# Fitting an antibody to a GNAT acetyltransferase

The target is a GNAT-family acetyltransferase from Eubacteriales, and its site poses a problem of mixed chemistry. Nonpolar side chains on a helical surface lie close to acidic and basic ones. An antibody Fv has to cover the former while leaving the charges either paired or exposed to water.

Target sequence: MSGDERGMNRMQELPVITGQLVVLRPITDGDTGRIVTWRNTPSVMQNFIFREKFTPEMHRHWLATKVATGQVVQYIIEDKTDGRPVGSVYYRDVDHANRSAEYGIFIGEESARGKGFGTETARLFTDFGFTTLGLHRISLRLLAENLPARRSYEKAGFVLEGICRDMVVLDGQYRDVVFMAKLAGEGRNGDRTE

Starting Fv: VH: EVQLVQSGAEVKKPGESLRISCKGSGYNFNESDIEWVRQMPGKGLEWMGDIFPFDSDKNYSPSFQGHVTISADKSISTAYLQWSSLKASDTAMYYCARFYSTPDEYDIYWGQGTLVTVSS VL: DIVMTQTPLSLPVTPGEPASISCKSSQSLYSRLLKKEMLTWYLQKPGQSPQLLIYWASNRDSGVPDRFSGSGSGTDFTLKISRVEAEDVGVYYCQNNHQAPKTFGQGTKLEIK

This is the structural model for those sequences.
């Protein structure tokens, strides 16, 4: 018998991930209202490449076509102290052949920002990506002016790969985009924490 | 009424470039997927990939990744399938389809197809 | 990639008789998020684009006659036609909608004897 016996039960479930500050749980259709509210909040929208109104119909289509098919792996971030949903974290462009994905996150509840939830989520979700999803490379993009997020990603072990000048137009102005990545095993040989 | 109108048949030589189009009307183009499907002569259907025009999110079948480019122009509600260098094996019928689904809905509408013939 | 296997590949049928087409997937097509079997059936009539027959394994599309029915779960799916009519001639495809690439079965050519 080989290691393939673990696949005899074709039913696979995504785990709940418990940290010190947050609990990460898989998204459901019951989250549609909060996702739409968060995505349309100005303080969240300012960090997105797209600034058009986000609708419940768009999100439910995303669930049925991207999340349901595994092209996206999406979780809800909950405050561990009271179970309140506060944001979302996800991988998009999941590529099983190259073992890579793009990381995204937003903390939609303003009262939940500045509490370390983003940093802990990045550590928990990248570990989940490497160990459970079998990813080798996790990448992300952010606006160059988002220095707090860049510092948070650096603390989580992401490494700068480049800056694309004038990559996007937002509110009639060109903006630079920073690309960062983390590779499986970078923290195992003492090169970096995490 | 939902309609997808594809560009006309093409006759090309190996090594030439080509872009074929799929124009959608009768629905919100930006909020549904456009999928591309190949059917080689006498063969079955092959999923090539898709695009979500709202944010240009794309997916490719591994068999077609690097061989074709899928794109969309939201301002004219049109999706494109493009080759930089055609091969004889690209001779096929190419369909676009509008796909919309939620937890409660499933809707797909097919274009009429574009025949591409690549021969010396 | 999920491999979709249809049987039979050729299906000659006498008008008025039933027909049955099997589709098996190499992995489960059940979506826990949607609570649906992510299997779609199409008919491609001669010279036409494919048309949707059945979605989520058992839901008939609007306008599809009730002589068409889909069933199955997990990895095993069946399309049945209770009384074949001449207009049912064409190639039937199952498709995986559970994971990209959204692979099709090889097709089953239904012909009138």

Every structure and outcome here is computed, and none has been measured. Antibody residues carry HC (heavy chain) or LC (light chain), and residues without a prefix belong to the target. Numbering is sequential along each chain. Each step is made on, and compared with, the current lead, meaning the best design so far.

## Step 1: HC p.Tyr100Val + LC p.Ser28Tyr

Predicted affinity falls sharply. HC Tyr100, in CDR-H3, rests against His61, while LC Ser28 has no steady partner. Losing the aromatic ring is a plausible cost, but the variant cannot be placed reliably on the target, so its contacts are unknown. The starting design remains the current lead.

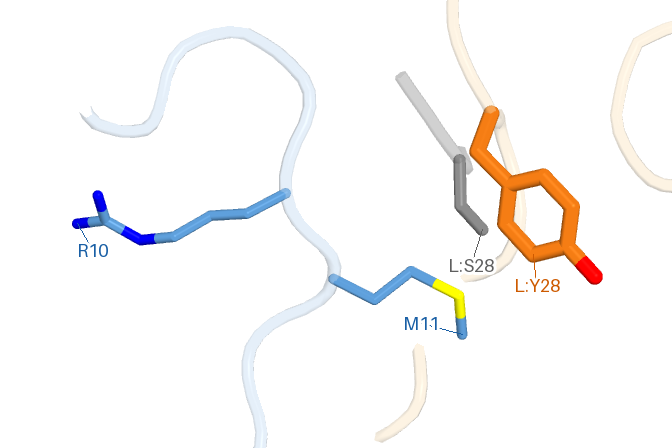
LC p.Ser28Tyr near Arg10 and Met11, with the old side chain gray, the new one orange and target residues blue. The close-ups each come from a single predicted structure, whose polar contacts are dashed; a bond that most other predictions lack is treated as absent in the text.

## Step 2: HC p.Thr102Pro + LC p.Leu34Met

This pair ranks far worse and is dropped. In the current lead, HC Thr102 meets Arg60, and LC Leu34 covers Ala64 and Ala68. Proline restricts the backbone and methionine is more flexible than leucine. Either could disturb the fit, but no dependable complex emerges to show how.

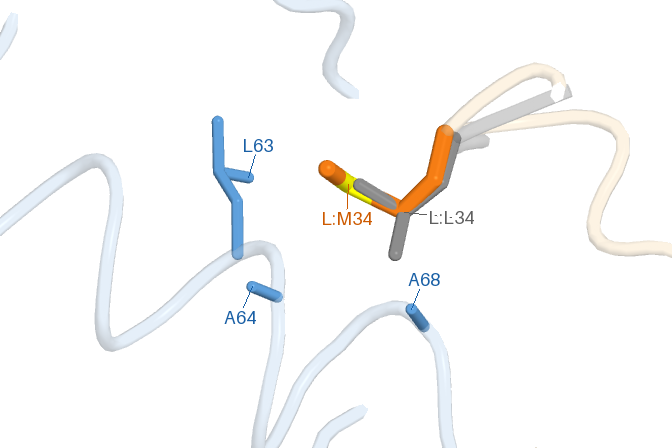
LC p.Leu34Met beside Leu63, Ala64 and Ala68.

## Step 3: HC p.Asp55Lys + HC p.Tyr100Thr + HC p.Ser101Thr

The combination is computed to be strongly unfavorable and is discarded. HC Asp55 forms a salt bridge with Arg92, which lysine would be expected to repel. The threonines replace two partners of His61: the ring of HC Tyr100, and HC Ser101 with its backbone hydrogen bond. The variant's binding mode is too uncertain to separate these effects.

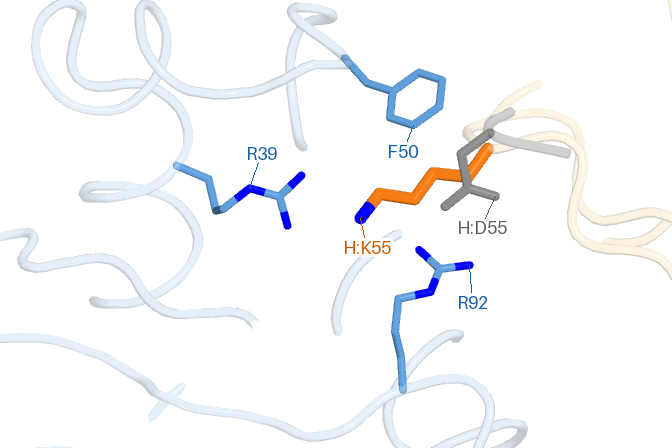
HC p.Asp55Lys with Arg39, Phe50 and Arg92.

## Step 4: HC p.Ser101Glu + LC p.Leu33Phe

Predicted affinity rises, and both substitutions enter the current lead. HC Glu101 keeps the backbone hydrogen bond to His61 and adds contact with Ala64. In CDR-L1, LC Phe33 covers Leu63, Val67 and Ala68 as leucine did, and also reaches Ile27. The larger ring may fill this nonpolar patch better, though neither substitution is tested alone. Elsewhere, HC Phe52 gains Met58 and HC Phe54 gains Phe50, while HC Asn59 loses its hydrogen bond to Gln71.

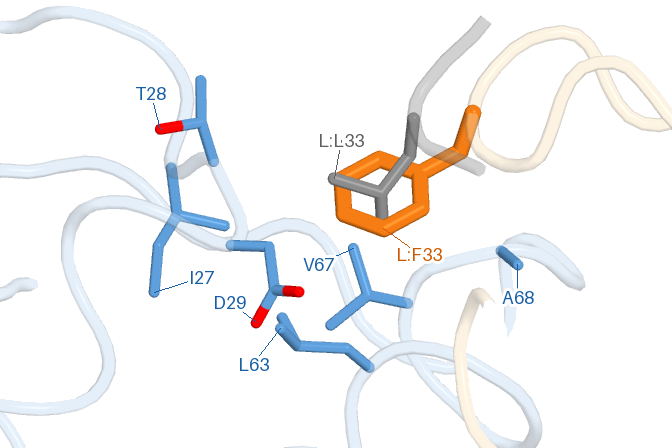
LC p.Leu33Phe among Ile27, Leu63, Val67 and Ala68.

## Step 5: HC p.Glu31Asp + HC p.Tyr100Trp + LC p.Phe33Tyr

These conservative substitutions rank far worse, and none is kept. HC Glu31 hydrogen-bonds to Thr55, which a shorter aspartate may not reach. Tryptophan adds bulk where HC Tyr100 meets Glu57 and His61, and LC Tyr33 would bring a hydroxyl to the nonpolar patch. Without a trustworthy model of the complex, these explanations remain tentative.

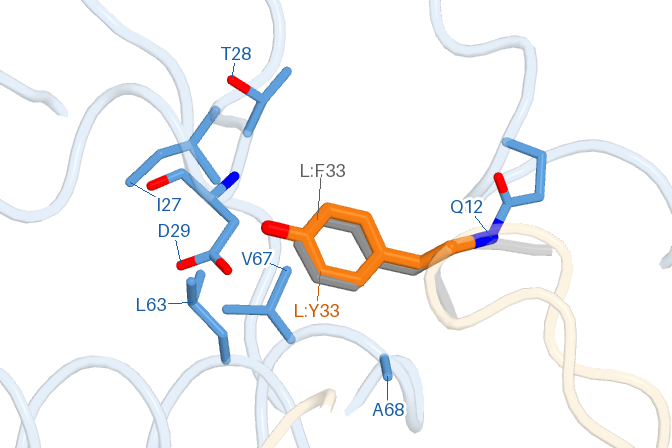
LC p.Phe33Tyr with Ile27, Leu63, Val67 and Ala68.

## Step 6: HC p.Glu101Trp + HC p.Pro103Leu

Predicted affinity is much lower, so the current lead stands. HC Glu101 lies against Ala64, and HC Pro103 against Asp29 and Arg60. A bulky indole and the loss of proline's rigidity could reshape CDR-H3, although the prediction settles on no clear arrangement.

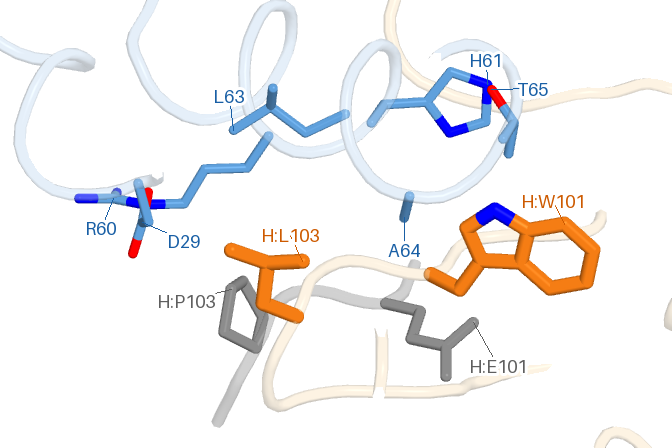
HC p.Glu101Trp + HC p.Pro103Leu near Asp29, Arg60, His61 and Ala64.

## Step 7: LC p.Ser31Asp + LC p.Phe33Val

A large fall in predicted affinity rules out this pair. LC Ser31 hydrogen-bonds to the backbone of Ala68, and aspartate lacks its donor hydroxyl. Valine is probably too short to span the patch under LC Phe33. The new contacts cannot be assigned with confidence.

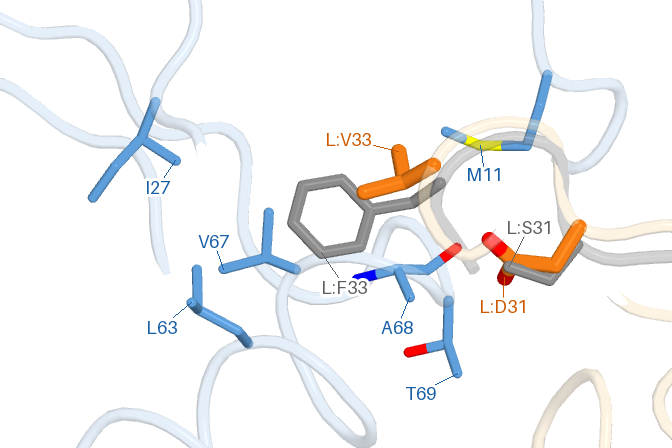
LC p.Ser31Asp + LC p.Phe33Val beside Leu63, Val67, Ala68 and Thr69.

## Step 8: HC p.Asp55Glu + LC p.Arg32Ser

Predicted affinity is about unchanged, and the pair is not adopted. In the current lead, HC Asp55 touches only Phe50. The longer glutamate keeps that contact and forms salt bridges with Arg39 and Arg92, while LC Ser32 meets Gln12 as arginine did. The new charge pairs bring no net gain, perhaps because removing charged groups from water has a cost.

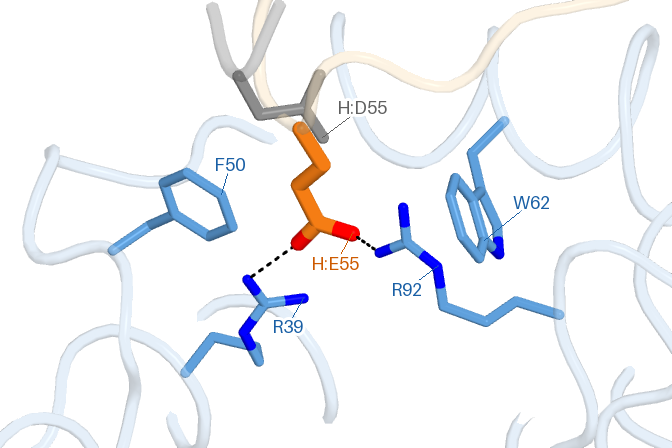
HC p.Asp55Glu with Arg39, Phe50, Trp62 and Arg92.

## Step 9: HC p.Glu101Asn + LC p.Arg32Ser

The variant ranks worse and is set aside. HC Asn101 preserves the contacts with His61 and Ala64, but LC Ser32 now loses Gln12, and HC Asp104 comes close to the like-charged Asp29. That repulsion may contribute, though the contacts offer no firm explanation.

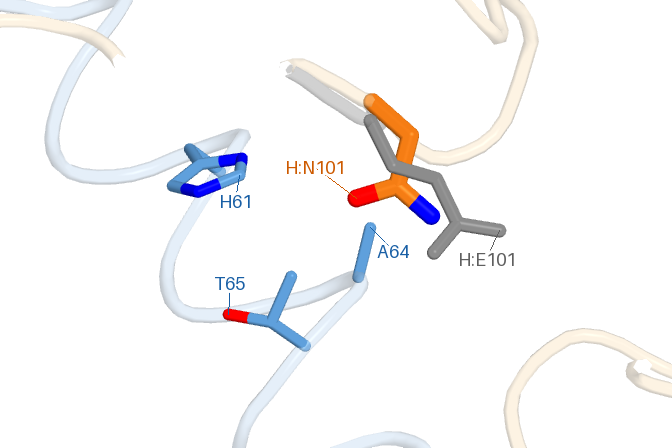
HC p.Glu101Asn beside His61, Ala64 and Thr65.

## Step 10: HC p.Asn30Leu + HC p.Thr102Ser

This pair is computed to be favorable and is carried forward. HC Asn30 only grazes Met58, whereas leucine settles against Glu52. HC Ser102 retains threonine's contact with Arg60, suggesting that the methyl group is dispensable. Better packing in CDR-H1, less crowding in CDR-H3, or both could account for the gain.

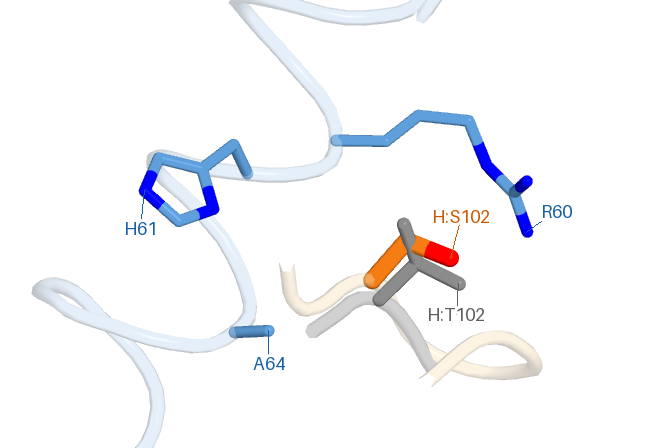
HC p.Thr102Ser with Arg60, His61 and Ala64.

## Step 11: HC p.Tyr100Asp + LC p.Ser31Pro

Predicted affinity falls steeply, and neither substitution is retained. HC Tyr100 lies against Glu57 and His61 and hydrogen-bonds to the Glu57 backbone, while aspartate holds no steady contact. LC Pro31 gives up serine's hydrogen bond and merely brushes Ala68. The antibody shifts on the target, plausibly because both chains lose an anchor.

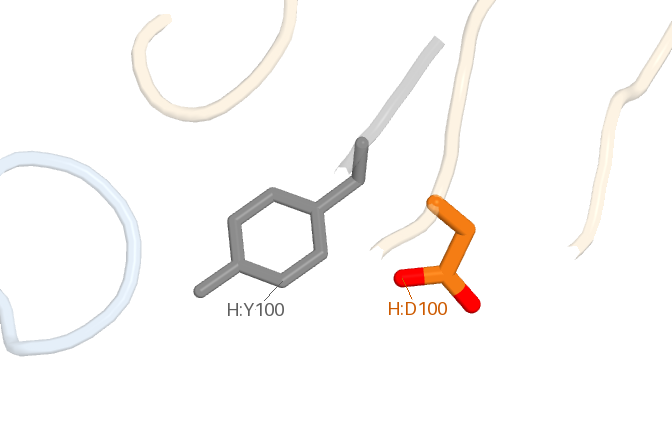
HC p.Tyr100Asp, with the old binder laid onto the new pose and no target residue near enough to draw.

## Step 12: HC p.Glu101Ser + HC p.Asp107Glu + LC p.Arg32Ser

Predicted affinity is higher, making this the current lead. The restored HC Ser101 keeps the bond to His61 but releases Ala64. LC Arg32, by now bound to Arg10, gives way to a serine that scarcely reaches Gln12. Neither acid at HC 107 has a steady target partner.

The gain may therefore be indirect: HC Glu105 forms a salt bridge with Arg60, LC Ser31 adds packing against Ala68, and LC Met38 meets Thr69. LC p.Arg32Ser has now accompanied unchanged, worse and better rankings, which shows how little a combined result says about one substitution.

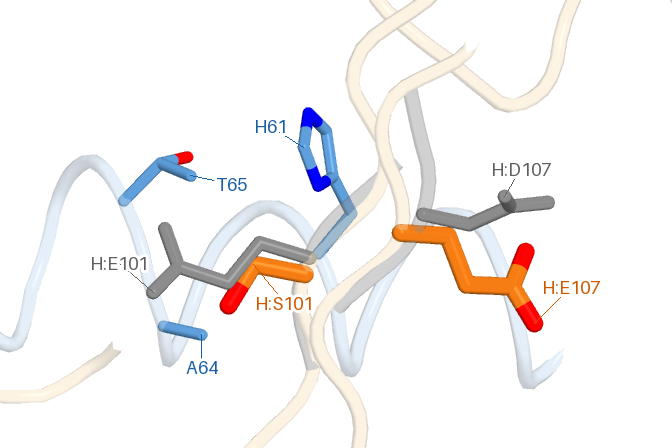
HC p.Glu101Ser + HC p.Asp107Glu, shown with His61, Ala64 and Thr65.

## Step 13: HC p.Ser32Asn + HC p.Asp57Phe + LC p.Ser32Asp

The design ranks worse, leaving the current lead in place. HC Phe57 trades a salt bridge with Lys66 for broad contact with Trp62, Lys66, Gln71, Val72 and Arg92. HC Asn32 just reaches His61, and LC Asp32 sits more firmly against Gln12. However, the bridge from HC Glu105 to Arg60 and the hydrogen bond from LC Ser31 to Ala68 disappear. The added packing apparently does not repay these polar losses.

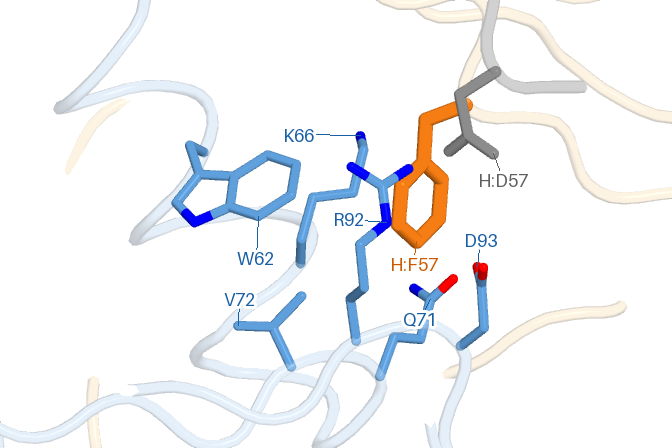
HC p.Asp57Phe among Trp62, Lys66, Gln71, Val72 and Arg92.

## Step 14: HC p.Glu31Ser + HC p.Tyr100Trp + LC p.Phe33Leu

Predicted affinity is lower, and all three are dropped. HC Ser31 keeps Met58 but loses Glu57 and the hydrogen bond to Thr55, and LC Leu33 no longer reaches Leu63. HC Trp100 reproduces tyrosine's contacts, so the two smaller side chains are likelier causes, although tryptophan cannot be cleared.

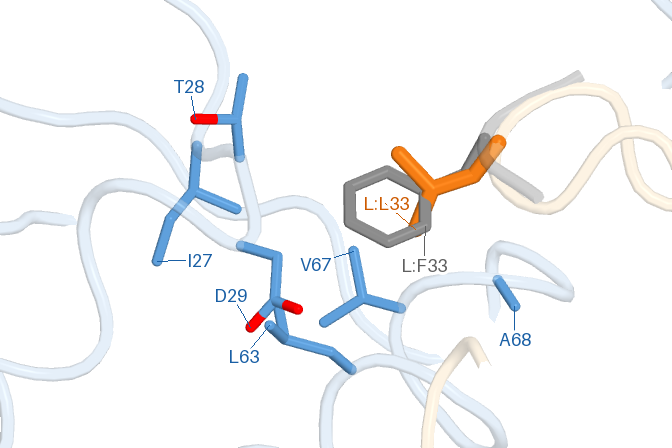
LC p.Phe33Leu near Ile27, Leu63, Val67 and Ala68.

## Step 15: HC p.Leu30Tyr + HC p.Tyr100Ser

Ranking far worse, this variant is discarded. HC Leu30 now rests on Met58, and tyrosine does the same. HC Ser100, however, loses Glu57 and hardly touches His61, and the bridge from HC Glu105 to Arg60 breaks. This again suggests that HC 100 needs a large ring.

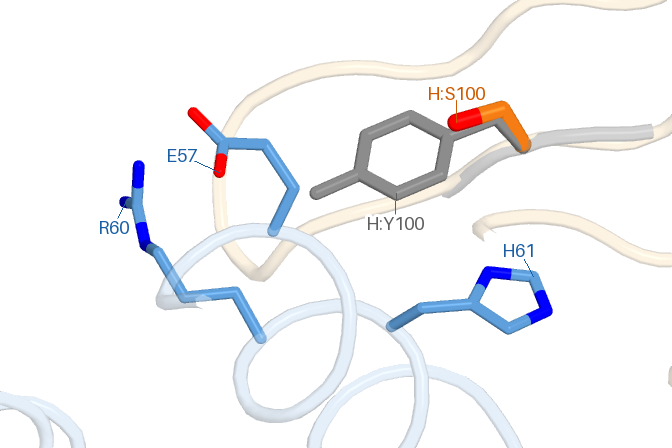
HC p.Tyr100Ser with Glu57, Arg60 and His61.

## Step 16: HC p.Asp33Tyr + HC p.Ser101Gln

The pair is computed to be unfavorable and is not kept. HC Tyr33 still touches His61 but hydrogen-bonds to Lys66 instead. HC Gln101 keeps its backbone bond to His61 and adds packing and a hydrogen bond at Ala64. Those gains may be outweighed by losing the bond from HC Asp33 to His61 and, once more, the bridge from HC Glu105 to Arg60.

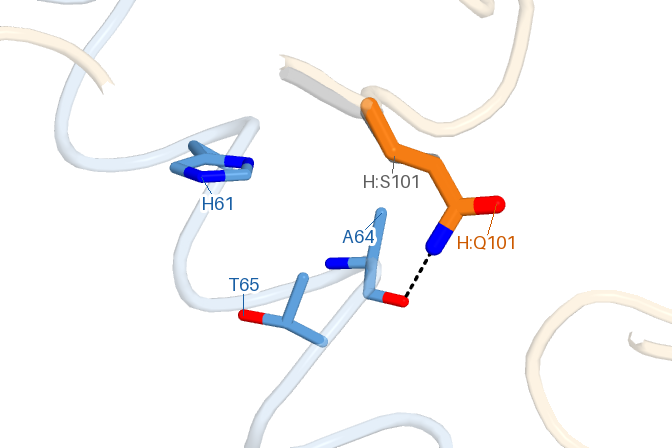
HC p.Ser101Gln beside His61, Ala64 and Thr65.

## Step 17: HC p.Glu31Gln + HC p.Pro103Tyr + HC p.Asp104Tyr

Predicted affinity falls, and the current lead holds. HC Gln31 preserves the contacts with Thr55, Glu57 and Met58 while removing a like-charge pairing. The cost more probably lies in CDR-H3. HC Tyr103 abandons Asp29 and Arg60 and only skims Ala64, HC Tyr104 finds no steady partner, and Arg60 loses its salt bridges to both HC 104 and HC 105.

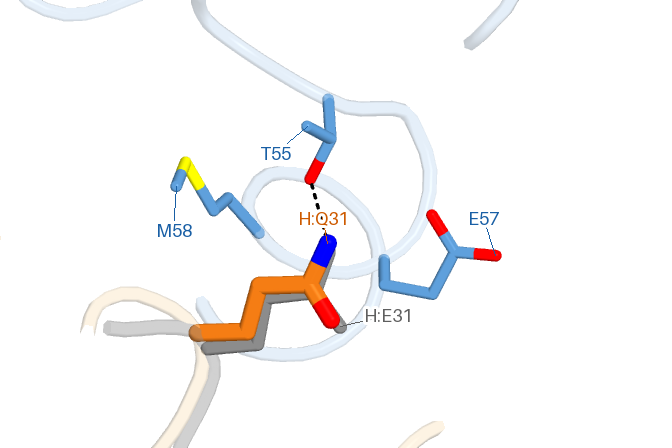
HC p.Glu31Gln with Thr55, Glu57 and Met58.

## The resulting design

The best design comes from step 12, with far higher predicted affinity than the start and a confidently modelled interface. It carries HC p.Asn30Leu + HC p.Thr102Ser + HC p.Asp107Glu + LC p.Arg32Ser + LC p.Leu33Phe.

Final Fv: VH: EVQLVQSGAEVKKPGESLRISCKGSGYNFLESDIEWVRQMPGKGLEWMGDIFPFDSDKNYSPSFQGHVTISADKSISTAYLQWSSLKASDTAMYYCARFYSSPDEYEIYWGQGTLVTVSS VL: DIVMTQTPLSLPVTPGEPASISCKSSQSLYSSFLKKEMLTWYLQKPGQSPQLLIYWASNRDSGVPDRFSGSGSGTDFTLKISRVEAEDVGVYYCQNNHQAPKTFGQGTKLEIK

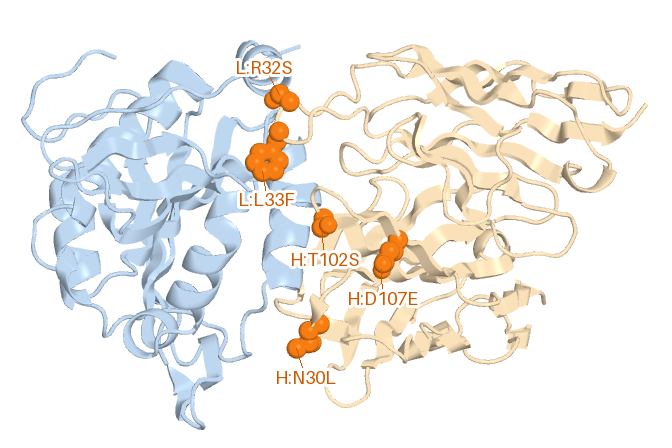
The whole final complex, with the target pale blue, the binder pale orange and side chains that differ from the start as orange spheres.

## What this target wants from a binder

Because every step combines substitutions, preferences at single positions are inferences. Around Met58 and His61, the predictions favor an aromatic cluster of HC Phe52, HC Phe54, HC Phe99 and HC Tyr100, with HC Leu30 alongside. Hydrogen bonds support it: HC Asp33 and HC Ser101 to His61, and HC Glu31 to Thr55.

At Arg60, they favor compact HC Ser102 and HC Pro103 followed by the acids HC Asp104 and HC Glu105. Another acid, HC Asp57, pairs with Lys66. Over Leu63, Ala64, Val67 and Ala68, they favor nonpolar LC Phe33 and LC Leu34, with LC Ser31 bonding to the target backbone.

The predictions argue against small residues at HC 100, a smaller or more polar residue at LC 33, bulky replacements at HC 101, HC 103 or HC 104, and a positive charge facing Arg92. Overall, they favor added packing that leaves the polar contacts with Arg60, His61 and Ala68 intact.